Nanobody mutations against a DUF3310 domain-containing protein

The target is a DUF3310 domain-containing protein from Caudoviricetes.

Target sequence: MTDHDAVNHPRHYTSHPSGVECLQITRLLSFDAGNAVKYVWRTDLKNGLEDLDKARFYLADHLREIGQYATMPTRAIVLLDLVARAEVELHGRGHYRPRFFRAMVLGDTAAAHLIVNTHLEEIQP

Starting nanobody, numbered sequentially along the chain: EVQLVESGGGLVQAGGSLRLSCVASGIIDDDNFMAWYRQPPGNERDWVATIHSKKTEYADSVKGRFTVSRDNAKNTLYLQMNSLEPEDTATYYCWDIDYWIWGQGTLVTVSS

Modelled complex:
């Protein structure tokens, strides 16, 4: 039962309007960068604040322990760009999600952290 | 197609000041995430400062010396650089994440 709880969550973790799957990207990244991508990816209405707070934690940890830039293999850059373009189509270019994915195309965890933190502050006045 | 054009670079003595401008051909407003980056000769491009809404962030190496600001009526981003040091020598680039574009850069040379 518990080892296959995929019935409740399979589409949240494996599908995106771009056709890209989250694991295709996160397996190419460092632990902190991969987790930040994962948690922004899976935001939903029930757990959106908690997931964004987790993404913020991993971005801050990367900034503190590694530095501003995450190493971004070419394959991850291509896949993140596809995701970001689809996010622009869905939400518009000024939404926090396409902004986040575009920052990660550059590997710029400082910009990504500011984007996520700013959104968290906007929804928690 | 939006374009960004940086200007204001030049040769300056250590301790001096410069103000860089980045003019956008499209509309920018408080919601745009914009940033300054710099590329020292022979090195990778480094983040300098970011502005979004009323929030600004600075790299530790420039904090207290550089100030980023924006004039939305003129579609212009500014970088005021004070107390310049030879280590600040670089090509400075304007970046807009929402339009996904860079400018051509403007060279700042700080002589000792």
């Amino acid at each position: 039962m518990t080892d296959h709880d995929a019935v409740n969550h399979p589409r949240h973790y494996t599908s995106h309007p771009s056709g890209v799957e989250c694991l295709q990207i996160t397996r190419l990244l460092s632990f902190d960068a991969g987790n930040a991508v994962k948690y922004v990816w899976r935001t939903d209405l029930k757990n959106g604040l908690e997931d964004l707070d987790k993404a913020r934690f991993y971005l801050a940890d990367h900034l503190r322990e590694i530095g501003q830039y995450a190493t971004m293999p070419t394959r991850a850059i291509v896949l993140l760009d596809l995701v970001a373009r689809a996010e622009v189509e869905l939400h518009g270019r000024g939404h926090y999600r396409p902004r986040f994915f575009r920052a990660m195309v550059l590997g710029d965890t400082a910009a990504a952290h500011l984007i996520v933190n700013t959104h968290l502050e906007e929804i928690q006045p | 197609e939006v374009q960004l054009v940086e200007s204001g670079g030049g040769l300056v003595q250590a301790g001096g000041s410069l103000r860089l401008s980045c003019v956008a051909s499209g509309i920018i407003d408080d919601d745009n995430f914009m940033a300054w980056y710099r590329q020292p000769p022979g090195n990778e491009r480094d983040w300098v400062a970011t502005i979004h809404s009323k929030k600004t962030e600075y790299a530790d190496s420039v904090k207290g010396r550089f100030t980023v600001s924006r004039d939305n009526a003129k579609n212009t981003l500014y970088l005021q650089m004070n107390s310049l040091e030879p280590e600040d020598t670089a090509t400075y680039y304007c970046w807009d994440i929402d339009y996904w574009i860079w400018g051509q850069g403007t060279l700042v040379t700080v002589s000792s």

All structures and binding changes here are computed predictions, with no measurement to confirm them.

Round 1 is H52→F in the binder's CDR2, where the histidine hydrogen-bonds to target R99. The H52→F variant is predicted to bind the target far better. The phenylalanine gives up that bond and rests against target R99, L114 and T118, while binder F33 shifts from target R99 to A111. This partly nonpolar helical surface probably suits a hydrophobic ring better than a polar one. The variant becomes the parent sequence.

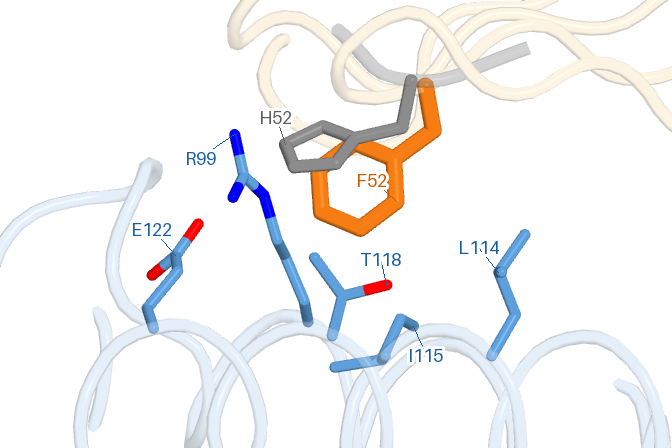
H52→F beside target R99, L114, I115 and T118, with the old side chain gray, the new one orange and target residues blue. The close-ups each come from a single predicted structure, whose polar contacts are dashed; the text follows the consensus of the predictions, so the two can differ.

For round 2, consider E57→L + W100→F. In CDR2, E57 lies against target L114, and in CDR3, W100 covers target R102, V105 and L106. The pair is predicted to worsen binding and is dropped. L57 still touches target L114, but F100 no longer reaches L106. The smaller ring may be the cost, though neither mutation is tried alone.

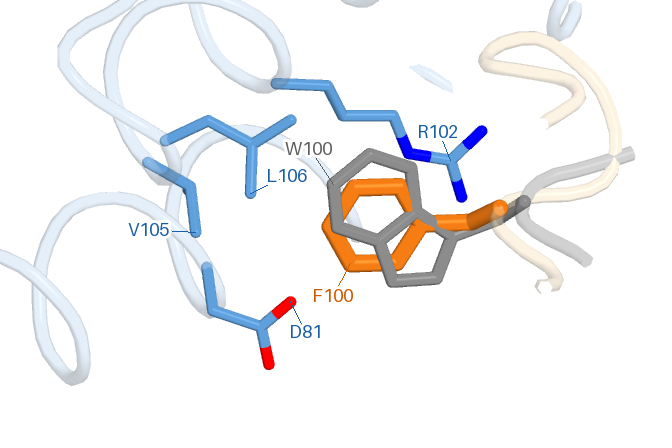
W100→F with target R102, V105 and L106.

Round 3 combines K55→Y + I97→T. Binder K55, in CDR2, hydrogen-bonds to target T118 and forms a salt bridge with E121. Binder I97, in CDR3, sits against target R99, R102 and A103, its backbone bonded to R102. The double mutant is expected to engage the target far less tightly than the parent sequence does, and has no reliable pose. Losing the charge at 55, the nonpolar bulk at 97, or both could explain it.

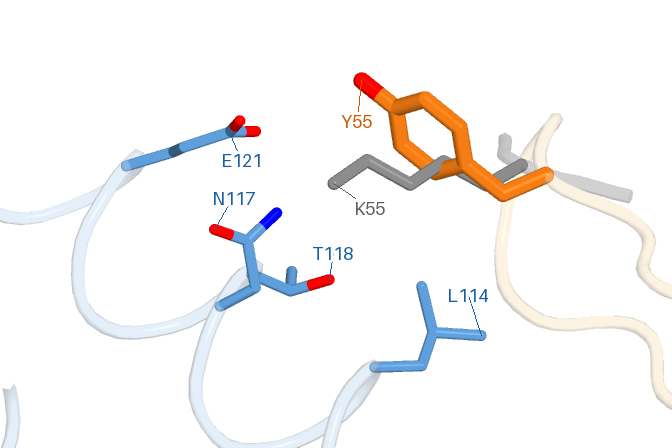
K55→Y with target L114, T118 and E121.

Round 4 is F33→Y + D98→Y. In CDR1, F33 touches target A111, L114 and I115. In CDR3, D98 leans on target R93, pairs with R99 and makes a backbone hydrogen bond to R102. Compared with the parent sequence, this binder shows a large predicted loss of affinity, and its placement is uncertain. A hydroxyl may be unwelcome on the nonpolar patch, and tyrosine cannot replace the salt bridge, but the effects cannot be separated.

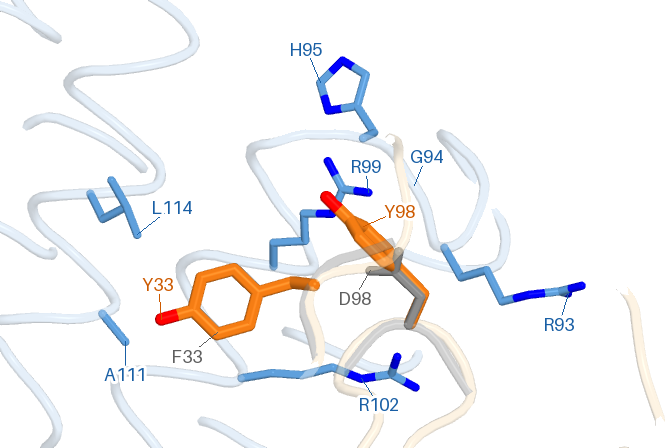
F33→Y + D98→Y laid onto the earlier pose, with target R93, R99, R102, A111 and L114.

Round 5 tries S53→K in CDR2, where the serine only grazes target T118 and E122. Relative to the parent sequence, S53→K makes the modelled interaction stronger. The lysine lies along target T118 and forms a salt bridge with E122, which apparently outweighs bringing a positive charge near target R99. K53 is carried forward.

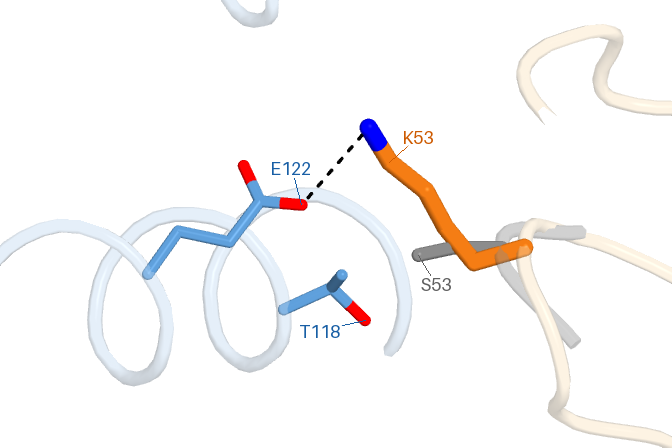
S53→K with target T118 and E122.

Round 6 pairs D98→Q + W100→F, changing the binder's salt-bridge partner for target R99 and its ring over target R102, V105 and L106. The variant is predicted to bind far worse. Q98 makes backbone hydrogen bonds to target R93 and R102 but has no salt bridge, and F100 again misses L106. Removing an acid among these arginines is plausibly costly, though W100→F may share the blame.

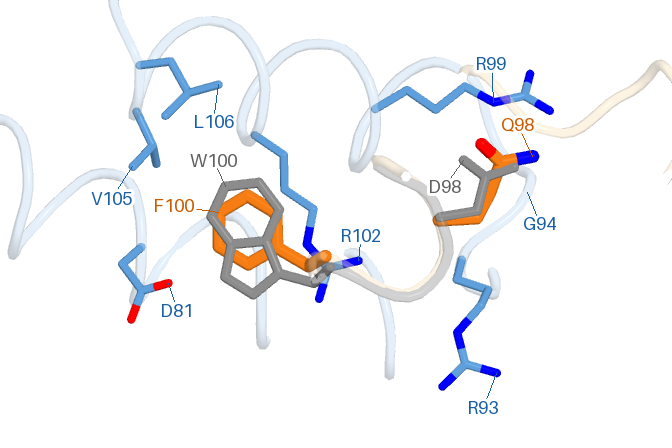
D98→Q + W100→F with target R93, R99, R102, V105 and L106.

In round 7, consider D98→E alone, at the aspartate that meets target R93, R99 and R102. It is expected to leave binding about the same. Glutamate keeps the salt bridge and backbone bond and adds some packing against target R99, suggesting that either length of acid can do the job. The parent sequence keeps D98.

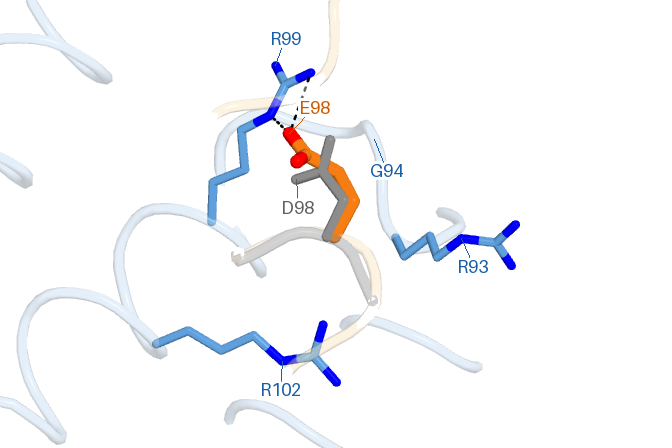
D98→E with target R93, R99 and R102.

Round 8 is W95→F + D98→E, both in CDR3. W95 rests on target L106, and D98 pairs with target R99. The binder bearing both is predicted to engage the target more tightly than the parent sequence does. F95 keeps the L106 contact, E98 behaves as before, and binder F52 now reaches target I115. Since D98→E alone was neutral, the gain probably comes from W95→F or the combination, perhaps because a smaller ring lets the binder settle closer. Both mutations join the parent sequence.

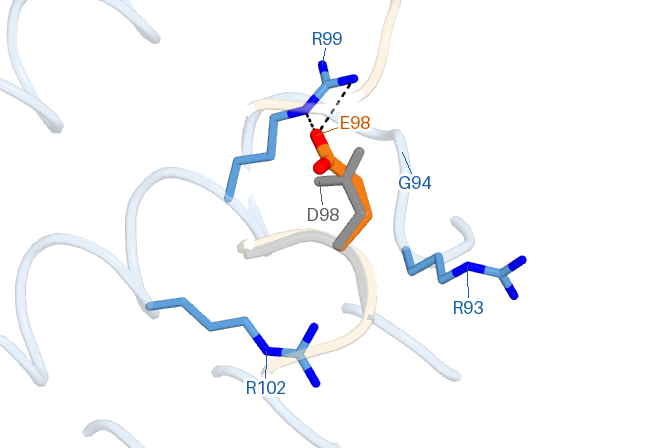
D98→E, one of this round's mutations, with target R93, R99 and R102.

Round 9 tries I97→L, at the isoleucine touching target R99, R102 and A103. Compared with the parent sequence, the variant shows essentially no change in computed affinity. Leucine keeps the contacts with both arginines, including the backbone bond, but loses A103, and binder framework residue W102 slips off target L106. A similarly sized aliphatic side chain seems to be enough. I97 stays.

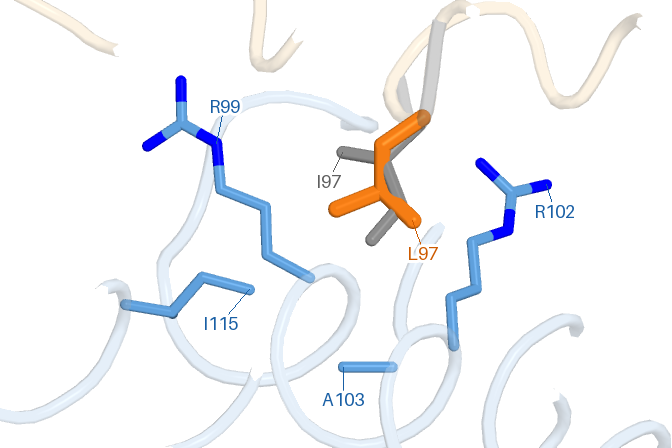
I97→L with target R99, R102 and A103.

Round 10 combines D31→S + T50→I. In CDR1, D31 bonds through its backbone to target R99, and in CDR2, T50 just brushes target L114. Relative to the parent sequence, the pair makes the predicted interaction far weaker. S31 keeps its bond and I50 packs against target A110, A111 and L114, but binder F52 loses target I115 and binder K55 loses its hydrogen bond to target T118. The added bulk may displace CDR2, although neither mutation is isolated.

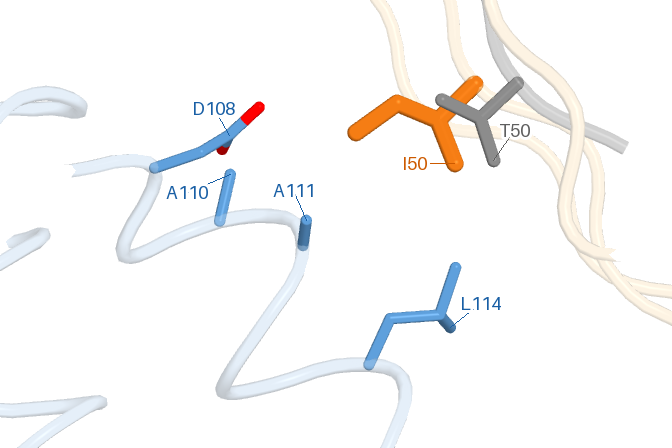
T50→I with target A110, A111 and L114.

Round 11 is F52→L, replacing the ring that spans target R99, L114, I115 and T118. This variant is predicted to bind far worse. Leucine keeps the other partners but misses R99, while binder F33 loses target L114 and binder K55 loses its hydrogen bond to target T118. Hydrophobicity alone seems insufficient without the ring's flat shape and reach.

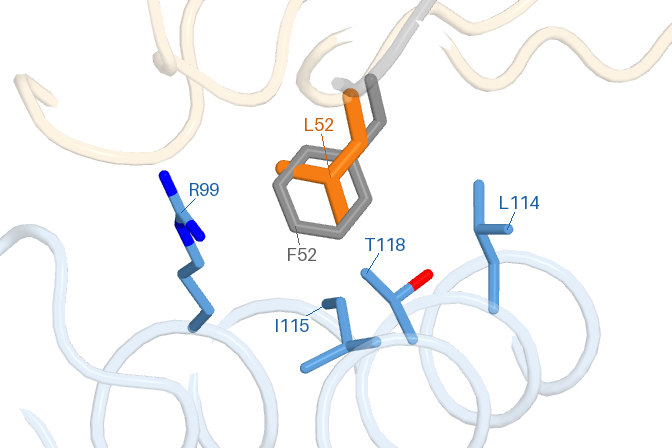
F52→L with target R99, L114, I115 and T118.

For round 12, consider F52→P, at the same contact with target R99, L114, I115 and T118. It is expected to worsen binding greatly, and no dependable pose emerges. Proline offers little surface to cover this patch and may also distort the CDR2 backbone.

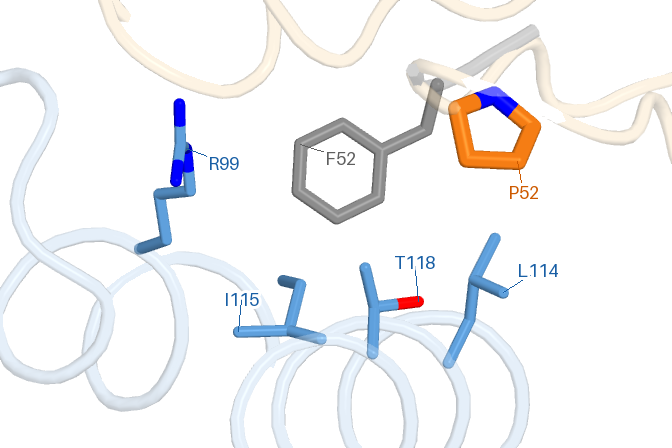
F52→P laid onto the earlier pose, with target R99, L114, I115 and T118.

Round 13 tries F95→L, where the binder's ring rests on target L106. The mutant is predicted to engage the target far less tightly than the parent sequence does. Leucine scarcely reaches L106, and binder F52 and I97 lose target I115 and A103, respectively. Tryptophan and phenylalanine both make the L106 contact, so an aromatic ring probably supplies the necessary reach.

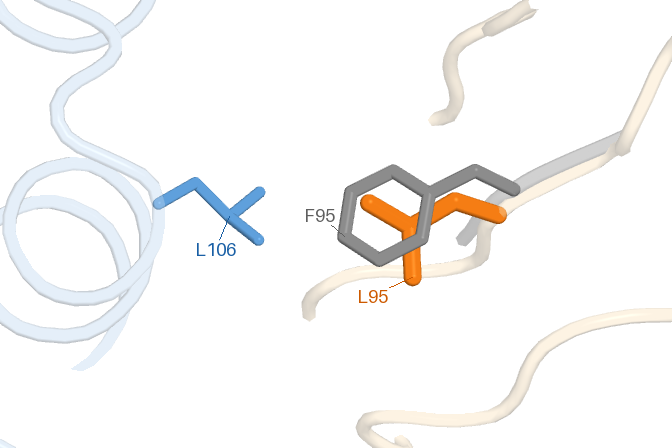
F95→L with target L106.

Round 14 is D31→N, at the CDR1 residue whose backbone bonds to target R99. Compared with the parent sequence, it shows about the same predicted affinity. Asparagine keeps the bond, as serine did, so the charge here seems dispensable. That also points tentatively to T50→I as the trouble in round 10. D31 is retained.

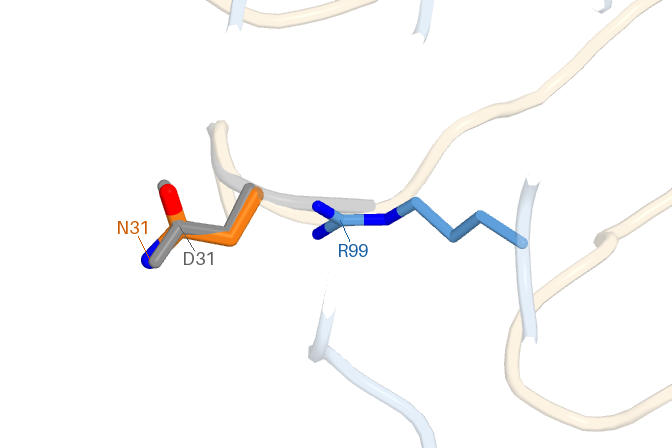
D31→N with target R99.

Round 15 is F52→H, putting the starting residue back in place of the ring on target R99, L114, I115 and T118. Relative to the parent sequence, this makes the computed interaction far weaker, consistent with round 1 and a preference for a nonpolar ring. The complex can no longer be placed with confidence. The starting design had a pose with histidine here, and the contacts do not explain the difference.

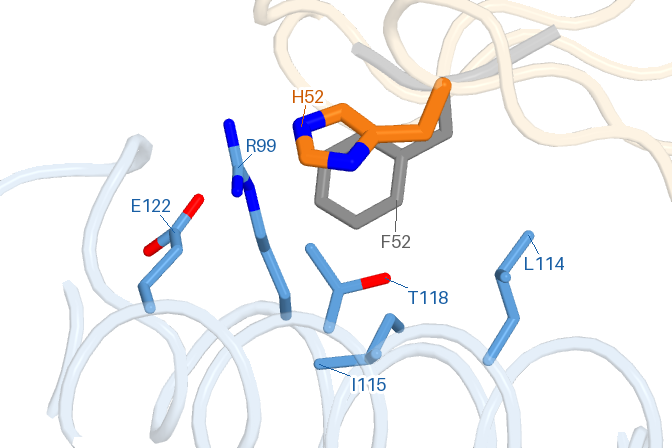
F52→H with target R99, L114, I115 and T118.

Round 16 pairs F95→I + W100→S. Both binder rings touch target L106, and W100 also covers V105 and R102. The variant is predicted to bind far worse, with no trustworthy pose. Stripping both aromatics probably leaves this nonpolar patch poorly covered, though their individual shares are unknown.

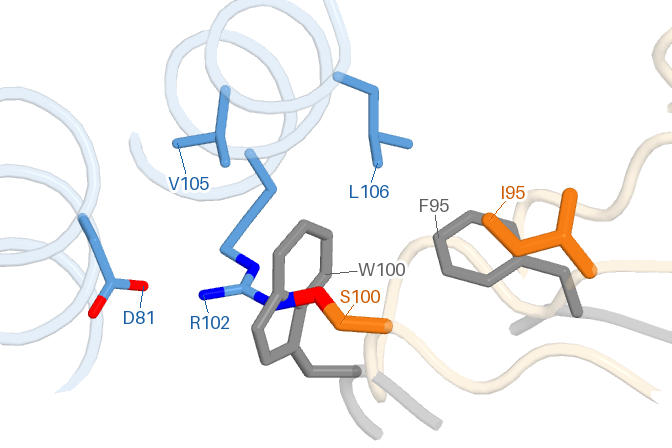
F95→I + W100→S with target R102, V105 and L106.

In round 17, consider I97→P + E98→Q. Both binder residues make backbone hydrogen bonds to target R102, with I97 also touching R99 and A103, and E98 leaning on R93 and pairing with R99. The combination is expected to worsen binding sharply and gives no settled pose. Proline constrains the backbone and removes its NH, while glutamine removes the charge, and either could be responsible.

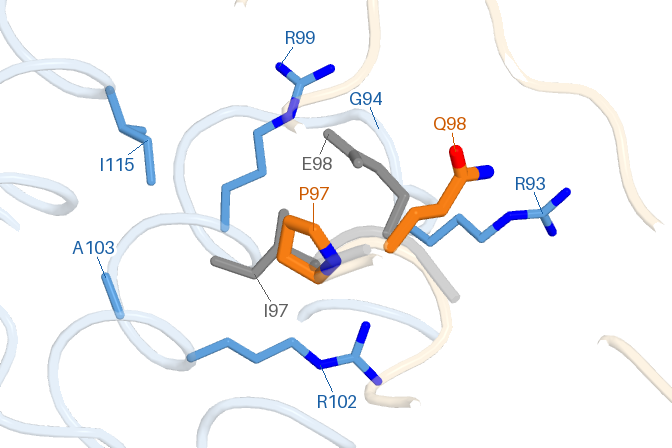
I97→P + E98→Q laid onto the earlier pose, with target R93, R99, R102 and A103.

Round 18 tries I97→W, at the side chain nestled against target R99, R102 and A103. This binder is predicted to engage the target far less tightly than the parent sequence does, and its pose is unreliable. Since leucine is tolerated, the likely problem is an indole too large for the space.

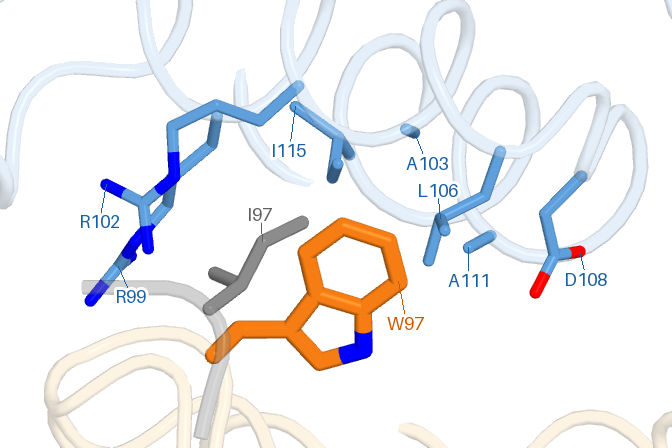
I97→W with target R99, R102, A103 and L106.

Round 19 is F52→M, again at the ring over target R99, L114, I115 and T118. Compared with the parent sequence, the variant shows a large loss of predicted affinity and cannot be positioned confidently. Methionine is nonpolar but flexible, and presumably cannot stand in for a rigid, flat face.

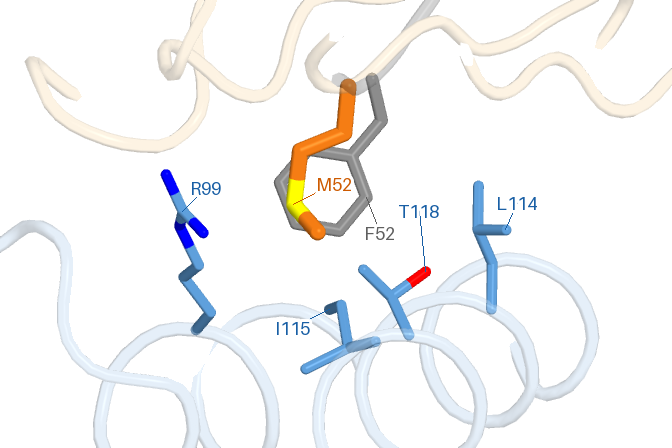
F52→M with target R99, L114, I115 and T118.

The best design overall comes from round 8 and carries H52→F + S53→K + W95→F + D98→E. It is predicted to bind far better than the starting nanobody, with a confidently modelled interface.

Final sequence: EVQLVESGGGLVQAGGSLRLSCVASGIIDDDNFMAWYRQPPGNERDWVATIFKKKTEYADSVKGRFTVSRDNAKNTLYLQMNSLEPEDTATYYCFDIEYWIWGQGTLVTVSS

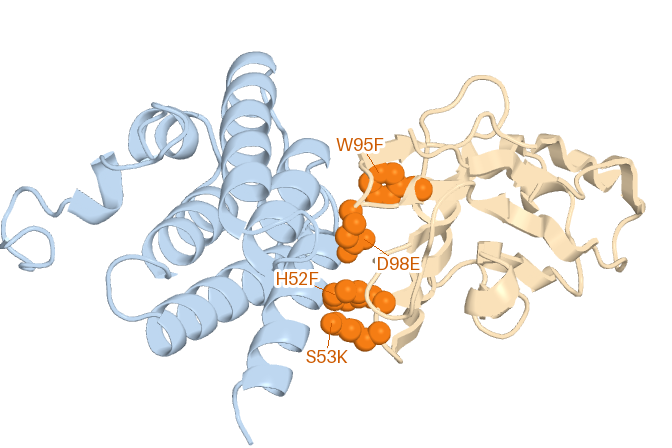
The final complex, with the target pale blue, the binder pale orange and side chains that differ from the start as orange spheres.

For this target, the predictions favor aromatic rings on the nonpolar helical surfaces. The clearest case is phenylalanine at binder position 52, across target R99, L114, I115 and T118, with binder F33 alongside. Target L106 is best served by phenylalanine at binder position 95, with binder W100 extending the cover to target V105 and R102. Binder position 97 suits isoleucine or leucine.

Around those contacts, the predictions favor complementary charges: either acid at binder position 98 for target R99, and lysine at 53 for target E122. Binder K55 pairs with target E121 in the same way, while binder position 31 works through its backbone and accepts asparagine.

The binder mutations to avoid on these predictions are histidine, leucine, methionine or proline at 52, leucine at 95, and tryptophan at 97. Shrinking W100, neutralizing 98, enlarging T50 and replacing F33 or K55 also look risky, but that evidence comes only from paired mutations.